Mutational analysis of an antibody Fv against a DUF1905 domain-containing protein

The site considered here, on a DUF1905 domain-containing protein from Actinomycetota, posed a problem of mixed chemistry. Aromatic rings, methionine and prolines lay among hydroxyl groups, basic side chains and accessible backbone, so a binder had to cover nonpolar surface without leaving buried polar groups unpaired. All structures and outcomes below were computed rather than measured, and are plausible but untested.

Target sequence: MWPLRARTGEGSTAVDVTGEIVHWRGPSPFHFVRLPDELAAEVAEVSRDVTYGWGMVPVDAALGATRWTTSLFPKNGGYLLPVKDVVRRTEGVDVGDVVTVSMEIRVRR

Starting design: VH: QVQLQESGPGLVKPSQTLSLTCSFSGFSLDDDGHIVGWIRQPSGKGLEWLAHIFEYGMTLYNPSLKSRLTISKDTSKNQVSLKITSVTAADTAVYFCAHQNLYDPELTYWGQGTLVTVSS VL: DIQMTQSTSSLSASVGDRVTITCRASQSIYKELNWYQQKPGKAVKLLIYYASNLKSGVPSRFSGSGSGTDYTLTISSLQQEDFATYFCQQIHSKTGTFGQGTKLEIK

Modelled complex:
Amino acid sequence: MWPLRARTGEGSTAVDVTGEIVHWRGPSPFHFVRLPDELAAEVAEVSRDVTYGWGMVPVDAALGATRWTTSLFPKNGGYLLPVKDVVRRTEGVDVGDVVTVSMEIRVRR
Amino acid sequence: QVQLQESGPGLVKPSQTLSLTCSFSGFSLDDDGHIVGWIRQPSGKGLEWLAHIFEYGMTLYNPSLKSRLTISKDTSKNQVSLKITSVTAADTAVYFCAHQNLYDPELTYWGQGTLVTVSS
Amino acid sequence: DIQMTQSTSSLSASVGDRVTITCRASQSIYKELNWYQQKPGKAVKLLIYYASNLKSGVPSRFSGSGSGTDYTLTISSLQQEDFATYFCQQIHSKTGTFGQGTKLEIK
Repeated sequence: MWPLRARTGEGSTAVDVTGEIVHWRGPSPFHFVRLPDELAAEVAEVSRDVTYGWGMVPVDAALGATRWTTSLFPKNGGYLLPVKDVVRRTEGVDVGDVVTVSMEIRVRR
Repeated sequence: QVQLQESGPGLVKPSQTLSLTCSFSGFSLDDDGHIVGWIRQPSGKGLEWLAHIFEYGMTLYNPSLKSRLTISKDTSKNQVSLKITSVTAADTAVYFCAHQNLYDPELTYWGQGTLVTVSS
Repeated sequence: DIQMTQSTSSLSASVGDRVTITCRASQSIYKELNWYQQKPGKAVKLLIYYASNLKSGVPSRFSGSGSGTDYTLTISSLQQEDFATYFCQQIHSKTGTFGQGTKLEIK
């Protein structure tokens, strides 16, 4: 498996995350796509070099024509990619839809 | 420009639920890159983090206290709240809320703290 | 959890002294460490982030250094307003653990 680490210089490559939009129904609800296990393992290998703390991995994300910034949240040995409400409304997607989000890990300043 | 202010009950009886509110200005939890957290300090002791809430409502709890803690947000009021159930004298402390920008940790601000005493 | 140790809980010094406060992590934290100043009744202030970066507005007499597991905060010429408690915090892991604090007192 090629780790994302080899691409942590000043440039990085966008990768696709395909998954179902899931709704977290806790006290502060949000929507997310879980990273596939293989990609999550690659992210974990480079997270030390790109995180600005808290185990969070900053990304630029795109779905369809809509772009947003967020961070990958570590959870249960993997990562969650948050999908903003405005993105879901603009792109017409909701819980249960399978989407492909393009993400690019942001280098630390 | 970021400011945070804690408010709480001052005195709570054992076995009750402690509720705290952090009111803030200078940022919105609907914007990306913000963490708000709760930290406590018993008299004469060190700082203990309790919980963090991230921009999208993802929460992280101190594992030793997780079953007793609930952190939540009210974005329209610019507030973050913490509840601690089944309190004992060990929960007597000054409680702080703090903010950090995920993308720029230089942007880190704390409230002045609020004392909570657990006493019968 | 990553344990943070400040081996000195209290330190006495005089105005003008050079003061060094140390913090040790139980594992490498890759300079993901903040230093804070705490005075009674006041908000905690960030001094140093990422082990060595001075927050804007903090006097240049404050500096931070270290790598791996060993980190230091230095005050090059102590001023009256610097008597306070100083904490380190690792921000490498999600638990964000703190050192016990070092209280800097007037000699």

Residues were numbered sequentially along each chain. Each variant was built on, and compared with, the current lead, initially the starting design.

1. Heavy-chain p.Tyr56Phe removed the hydroxyl from a CDR-H2 ring that lay against target Thr70, Pro82 and Lys84. The predicted effect was positive, and the variant became the current lead. The phenylalanine kept target Pro82 and met Phe30 and Phe73, a nonpolar cluster that probably suited a ring without a hydroxyl. Heavy-chain Tyr103 also gained packing and a hydrogen bond with target Arg106.

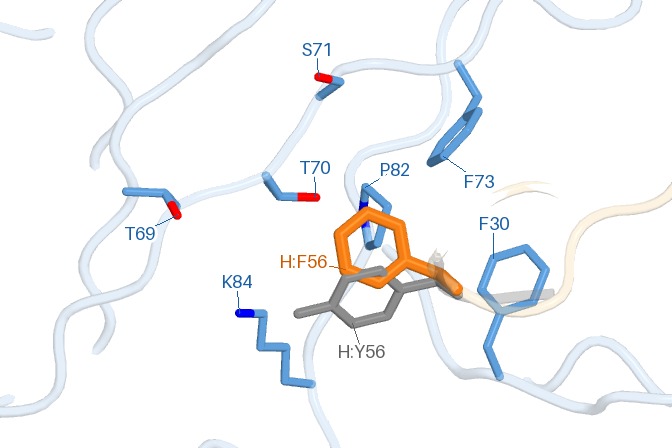
Heavy-chain p.Tyr56Phe, with the old side chain in gray, the new in orange, and target residues including Phe30, Phe73 and Pro82 in blue. These views use one predicted model apiece and draw its polar contacts as dashes; the text goes by what most predictions agree on, which may be fewer bonds.

2. Heavy-chain p.Met58Asp (CDR-H2) was combined with light-chain p.Gly96Tyr (CDR-L3). The methionine had rested on target Phe30 and Phe73, while the glycine had only grazed target Trp54. By the model, this variant was far less likely to bind, and it was discarded. It could not be placed reliably on the target, so its contacts were unknown. A charge against aromatic rings, or crowding near the tryptophan, might have been responsible.

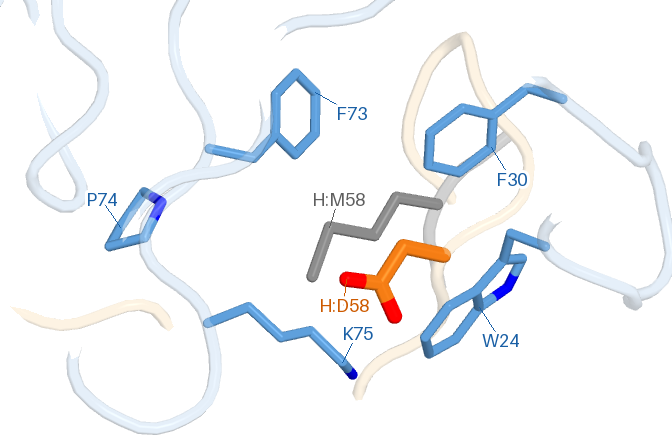
Heavy-chain p.Met58Asp with target Trp24, Phe30 and Phe73.

3. Heavy-chain p.Thr59Ala altered a CDR-H2 residue with no persistent target contact, and heavy-chain p.Gln100Phe a CDR-H3 residue that abutted target Trp54. The pair outperformed the current lead in silico, and both were carried forward. The alanine remained uninvolved and the phenylalanine met the same tryptophan, while light-chain Tyr50 lost its packing against target Tyr52. Contact between aromatic rings was a plausible source of the gain, but neither mutation was tested alone.

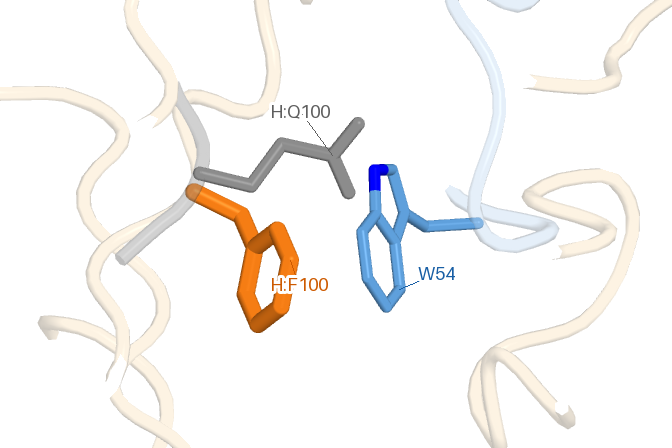
Heavy-chain p.Gln100Phe with target Trp54.

4. Light-chain p.Ser93Arg enlarged a CDR-L3 residue that had brushed target Trp54 and Gly55. It was predicted to be very harmful and was rejected. The arginine made only glancing contacts, and the surrounding interface shifted. Despite some new contacts elsewhere, light-chain Lys94 lost its backbone hydrogen bond to target Trp54, and heavy-chain Tyr103 lost contacts with target Tyr52 and Ser71. The long, charged side chain probably disturbed the seating of the loops.

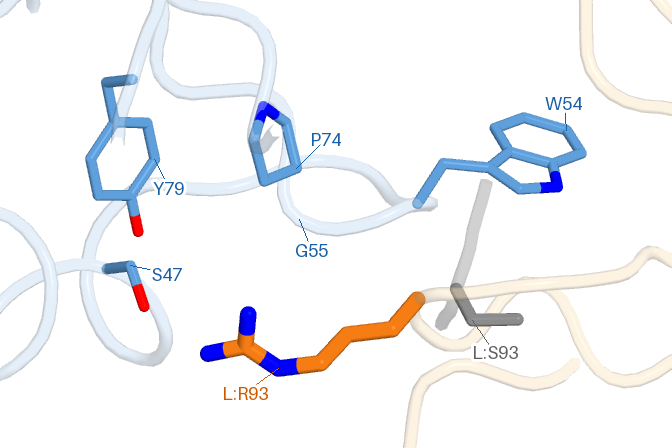
Light-chain p.Ser93Arg with target Ser47, Trp54, Gly55 and Pro74.

5. Heavy-chain p.Leu60Tyr (CDR-H2) accompanied light-chain p.Ile91Glu (CDR-L3). The leucine had contacted target Phe73, and the isoleucine had held target Trp54 through packing and a backbone hydrogen bond. The variant was far inferior by the score and was not kept. The tyrosine added contact with target Met56 and a hydrogen bond to the Pro74 backbone, and the glutamate added one to target Trp54. However, light-chain Tyr50 and Lys94 lost their bonds to the target backbone. Burying a carboxylate may have cost more than the new bonds returned, although the tyrosine could also have contributed.

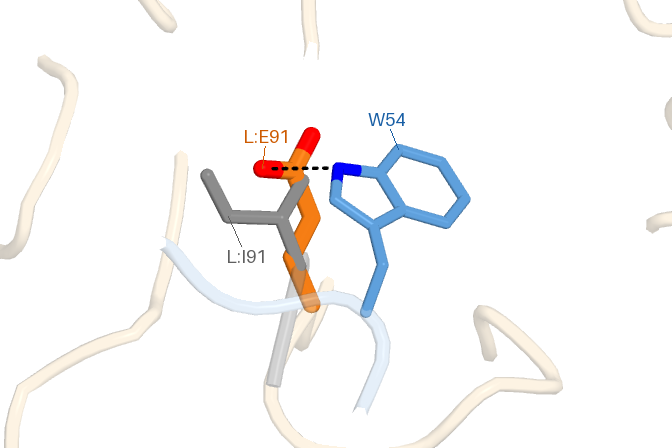
Light-chain p.Ile91Glu with target Trp54.

6. Heavy-chain p.Glu55Trp replaced a CDR-H2 residue that had no stable target contact in the current lead. The model judged the variant far more likely to bind, and it was adopted. The indole lay across target Met56, Thr70 and Ser71, while heavy-chain Asp32 gained packing against target Thr69 and Thr70 and a hydrogen bond to the latter's backbone. The large ring probably covered unused surface and helped settle the neighbouring loop.

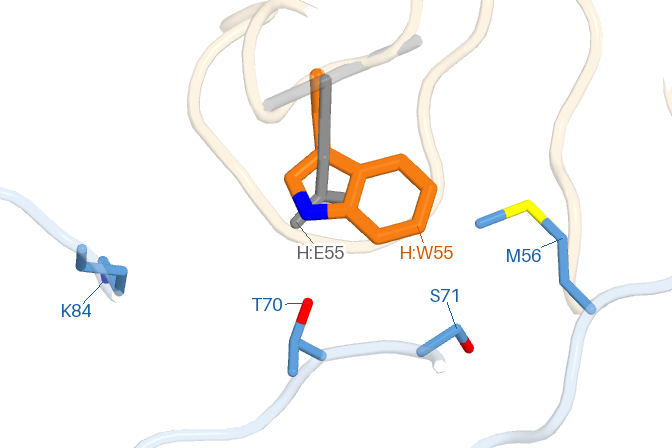
Heavy-chain p.Glu55Trp with target Met56, Thr70 and Ser71.

7. Light-chain p.Ile91Met and p.Lys94Ser changed CDR-L3 residues whose backbones bonded to that of target Trp54. The isoleucine had also packed against that tryptophan, while the lysine had touched target Phe73 and bonded to the Pro74 backbone. The predicted effect was neutral, and the current lead stood. Only the bond to target Pro74 disappeared, suggesting that these side chains could vary if backbone pairing and packing survived.

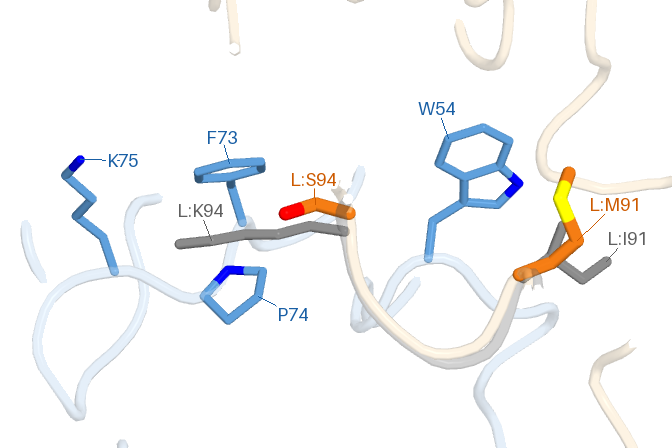
Light-chain p.Lys94Ser and p.Ile91Met with target Trp54, Phe73 and Pro74.

8. Heavy-chain p.Asp32Gly (CDR-H1) was paired with the heavy-chain reversion p.Phe56Tyr. The aspartate had hydrogen-bonded to target Thr69 and Thr70 and formed a salt bridge with Arg106; the phenylalanine had contacted target Phe30, Met56, Phe73 and Pro82. The variant underperformed severely in silico and was dropped. Glycine retained no lasting contact, tyrosine lost target Met56, and heavy-chain Trp55 lost target Thr70. Both the missing polar network and the restored hydroxyl could have contributed.

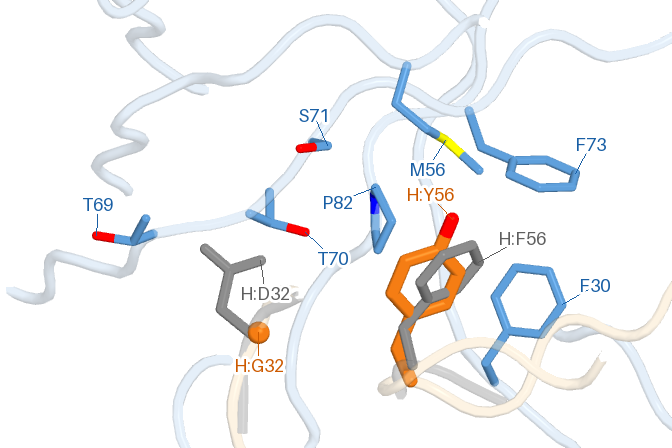
Heavy-chain p.Phe56Tyr and p.Asp32Gly with target Phe30, Thr69, Thr70 and Phe73.

9. Light-chain p.His92Gln altered a CDR-L3 residue joined to target Gly55 by a hydrogen bond between backbones. It was predicted to be harmless but brought no gain and was not retained. That bond persisted, probably because it did not require the imidazole. Heavy-chain Tyr103 lost its bond to the target Thr70 backbone without evident cost.

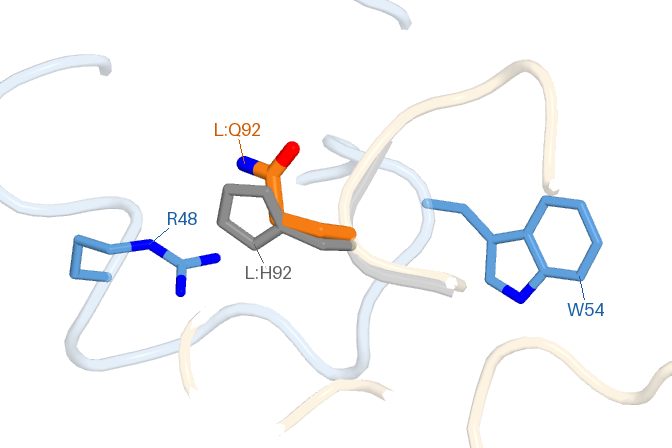
Light-chain p.His92Gln with target Arg48 and Trp54.

10. Light-chain p.Lys94Ser, now alone, shortened the residue that contacted target Trp54, Phe73 and Pro74. By the score, the variant was level with the current lead, which remained in place. Serine preserved the backbone bond to target Trp54 and the packing against Phe73, so the lost bond to target Pro74 again appeared dispensable.

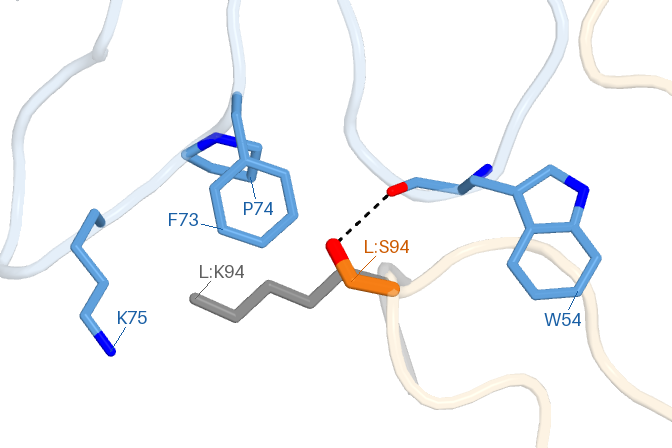
Light-chain p.Lys94Ser with target Trp54, Phe73 and Pro74.

11. Heavy-chain p.Gly57Asp (CDR-H2) came with light-chain p.Thr95Ser (CDR-L3). The glycine had lightly touched target Ser28 and Phe30, and the threonine target Trp54. The predicted effect was negative, and neither was kept. The aspartate made a backbone hydrogen bond with target Ser28 but approached target Asp85, while the serine had no consistent contact. Heavy-chain framework residues Ser72 and Lys73 lost their hold on target Pro27 and Ser28. Repulsion between carboxylates was a possible cause, though the pairing prevented firm attribution.

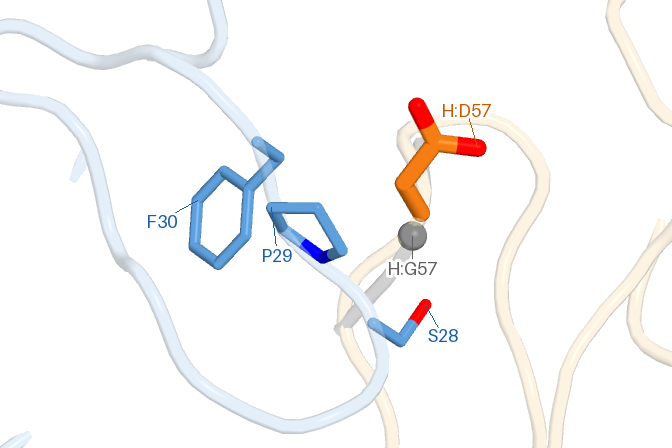
Heavy-chain p.Gly57Asp with target Ser28, Pro29 and Phe30.

12. Heavy-chain p.Phe100Tyr and p.Tyr103Asp both fell in CDR-H3. The phenylalanine had adjoined target Trp54; the tyrosine had covered target Tyr52 and Pro58 and hydrogen-bonded to Thr70, Ser71 and Arg106. The combination was much less likely to bind, by the model, and was set aside. The new tyrosine still met target Trp54, but the aspartate only skimmed target Tyr52, Arg106 and Arg108. Losing the ring at heavy-chain position 103 seemed the likelier cause, but the added hydroxyl at position 100 could not be excluded.

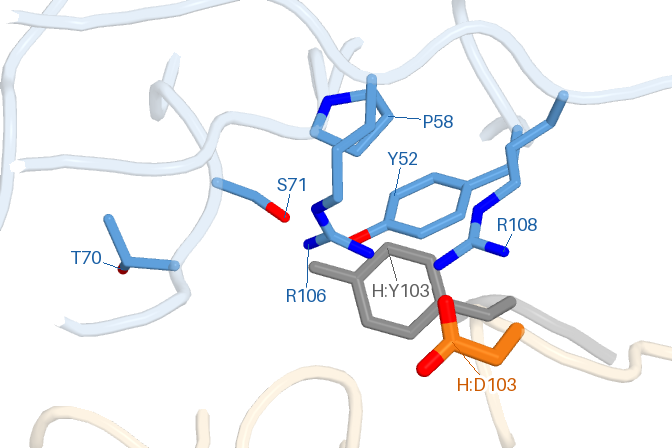
Heavy-chain p.Tyr103Asp with target Tyr52, Pro58, Arg106 and Arg108.

13. Light-chain p.Lys94Ile substituted a branched, nonpolar residue for the lysine contacting target Trp54, Phe73 and Pro74. Performance in silico was essentially unchanged, and the lysine stayed. Isoleucine exchanged the hydrogen bond to target Pro74 for packing and kept the other contacts, consistent with a position that acted mainly through its backbone.

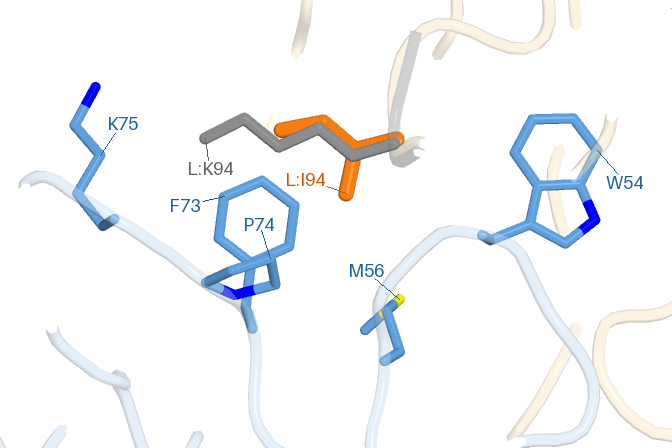
Light-chain p.Lys94Ile with target Trp54, Phe73 and Pro74.

14. Heavy-chain p.Trp55Asn removed the indole lying on target Met56, Thr70 and Ser71, while light-chain p.Ser93Trp introduced one where serine had grazed target Trp54 and Gly55. The net predicted effect was negligible, and the pair was not adopted. Asparagine made no sustained contact, whereas the new tryptophan covered target Gly55 and Pro74. Backbone hydrogen bonds also appeared from heavy-chain Asp30 to target Lys84 and from light-chain His92 to target Trp54. These gains may have offset the lost heavy-chain packing, although neither mutation was examined separately.

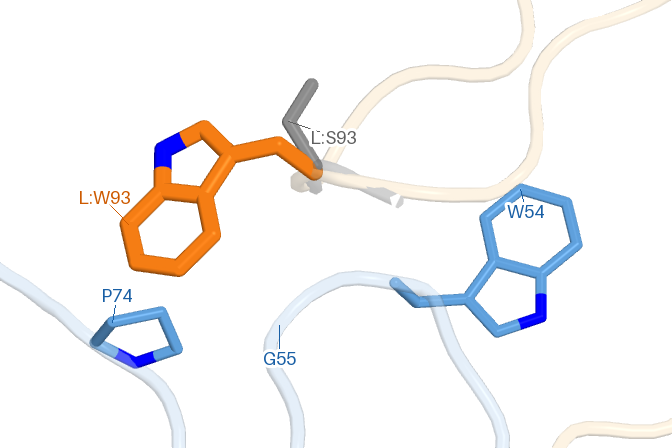
Light-chain p.Ser93Trp with target Trp54, Gly55 and Pro74.

15. Light-chain p.Gln89Met changed a CDR-L3 residue in marginal contact with target Trp54. The model found the variant about as likely to bind as the current lead, which was retained. Methionine packed against the tryptophan, and the contacts did not explain why this brought no benefit.

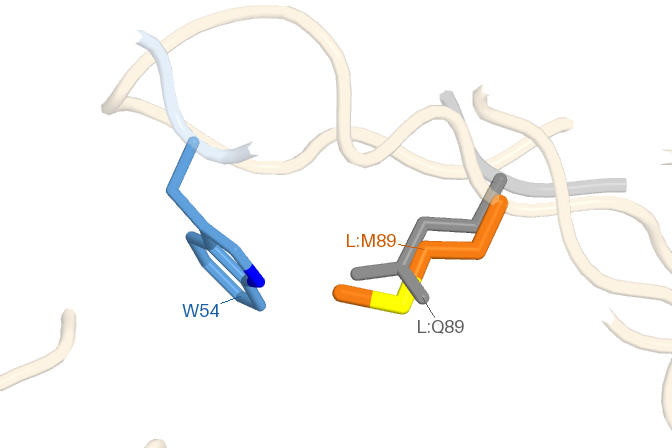
Light-chain p.Gln89Met with target Trp54.

The best design overall was variant 6, carrying heavy-chain p.Glu55Trp, p.Tyr56Phe, p.Thr59Ala and p.Gln100Phe with an unchanged light chain. It was far superior to the starting design by the score, and its interface was predicted with confidence.

Final design: VH: QVQLQESGPGLVKPSQTLSLTCSFSGFSLDDDGHIVGWIRQPSGKGLEWLAHIFWFGMALYNPSLKSRLTISKDTSKNQVSLKITSVTAADTAVYFCAHFNLYDPELTYWGQGTLVTVSS VL: DIQMTQSTSSLSASVGDRVTITCRASQSIYKELNWYQQKPGKAVKLLIYYASNLKSGVPSRFSGSGSGTDYTLTISSLQQEDFATYFCQQIHSKTGTFGQGTKLEIK

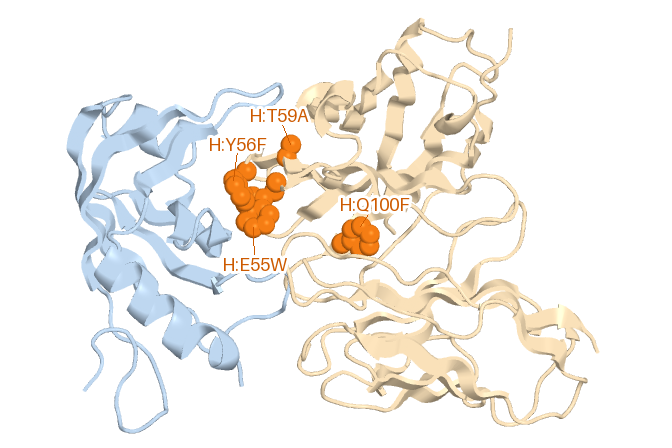
The final complex, with the target in pale blue, the binder in pale orange, and side chains that differ from the start as orange spheres.

Overall, the predictions favored a binder that enclosed target Trp54 with largely nonpolar side chains, including heavy-chain Ile35, Phe100 and Leu102 and light-chain Ile91. Light-chain positions 91, 92 and 94 paired with the backbone of target Trp54 and Gly55 and tolerated several substitutions. The target surface around Phe30, Met56 and Phe73 suited hydrophobic CDR-H2 residues, namely heavy-chain Trp55, Phe56, Met58 and Leu60. Heavy-chain Asp32 and Tyr103 supplied a carboxylate and a hydroxyl-bearing ring for the polar region around target Thr70 and Arg106.

The predictions disfavored arginine at light-chain position 93. On the less direct evidence of paired mutations, they also argued against removing heavy-chain Asp32 or Tyr103, and against acidic residues beside the target's aromatic rings (heavy-chain 58, light-chain 91) or near target Asp85 (heavy-chain 57).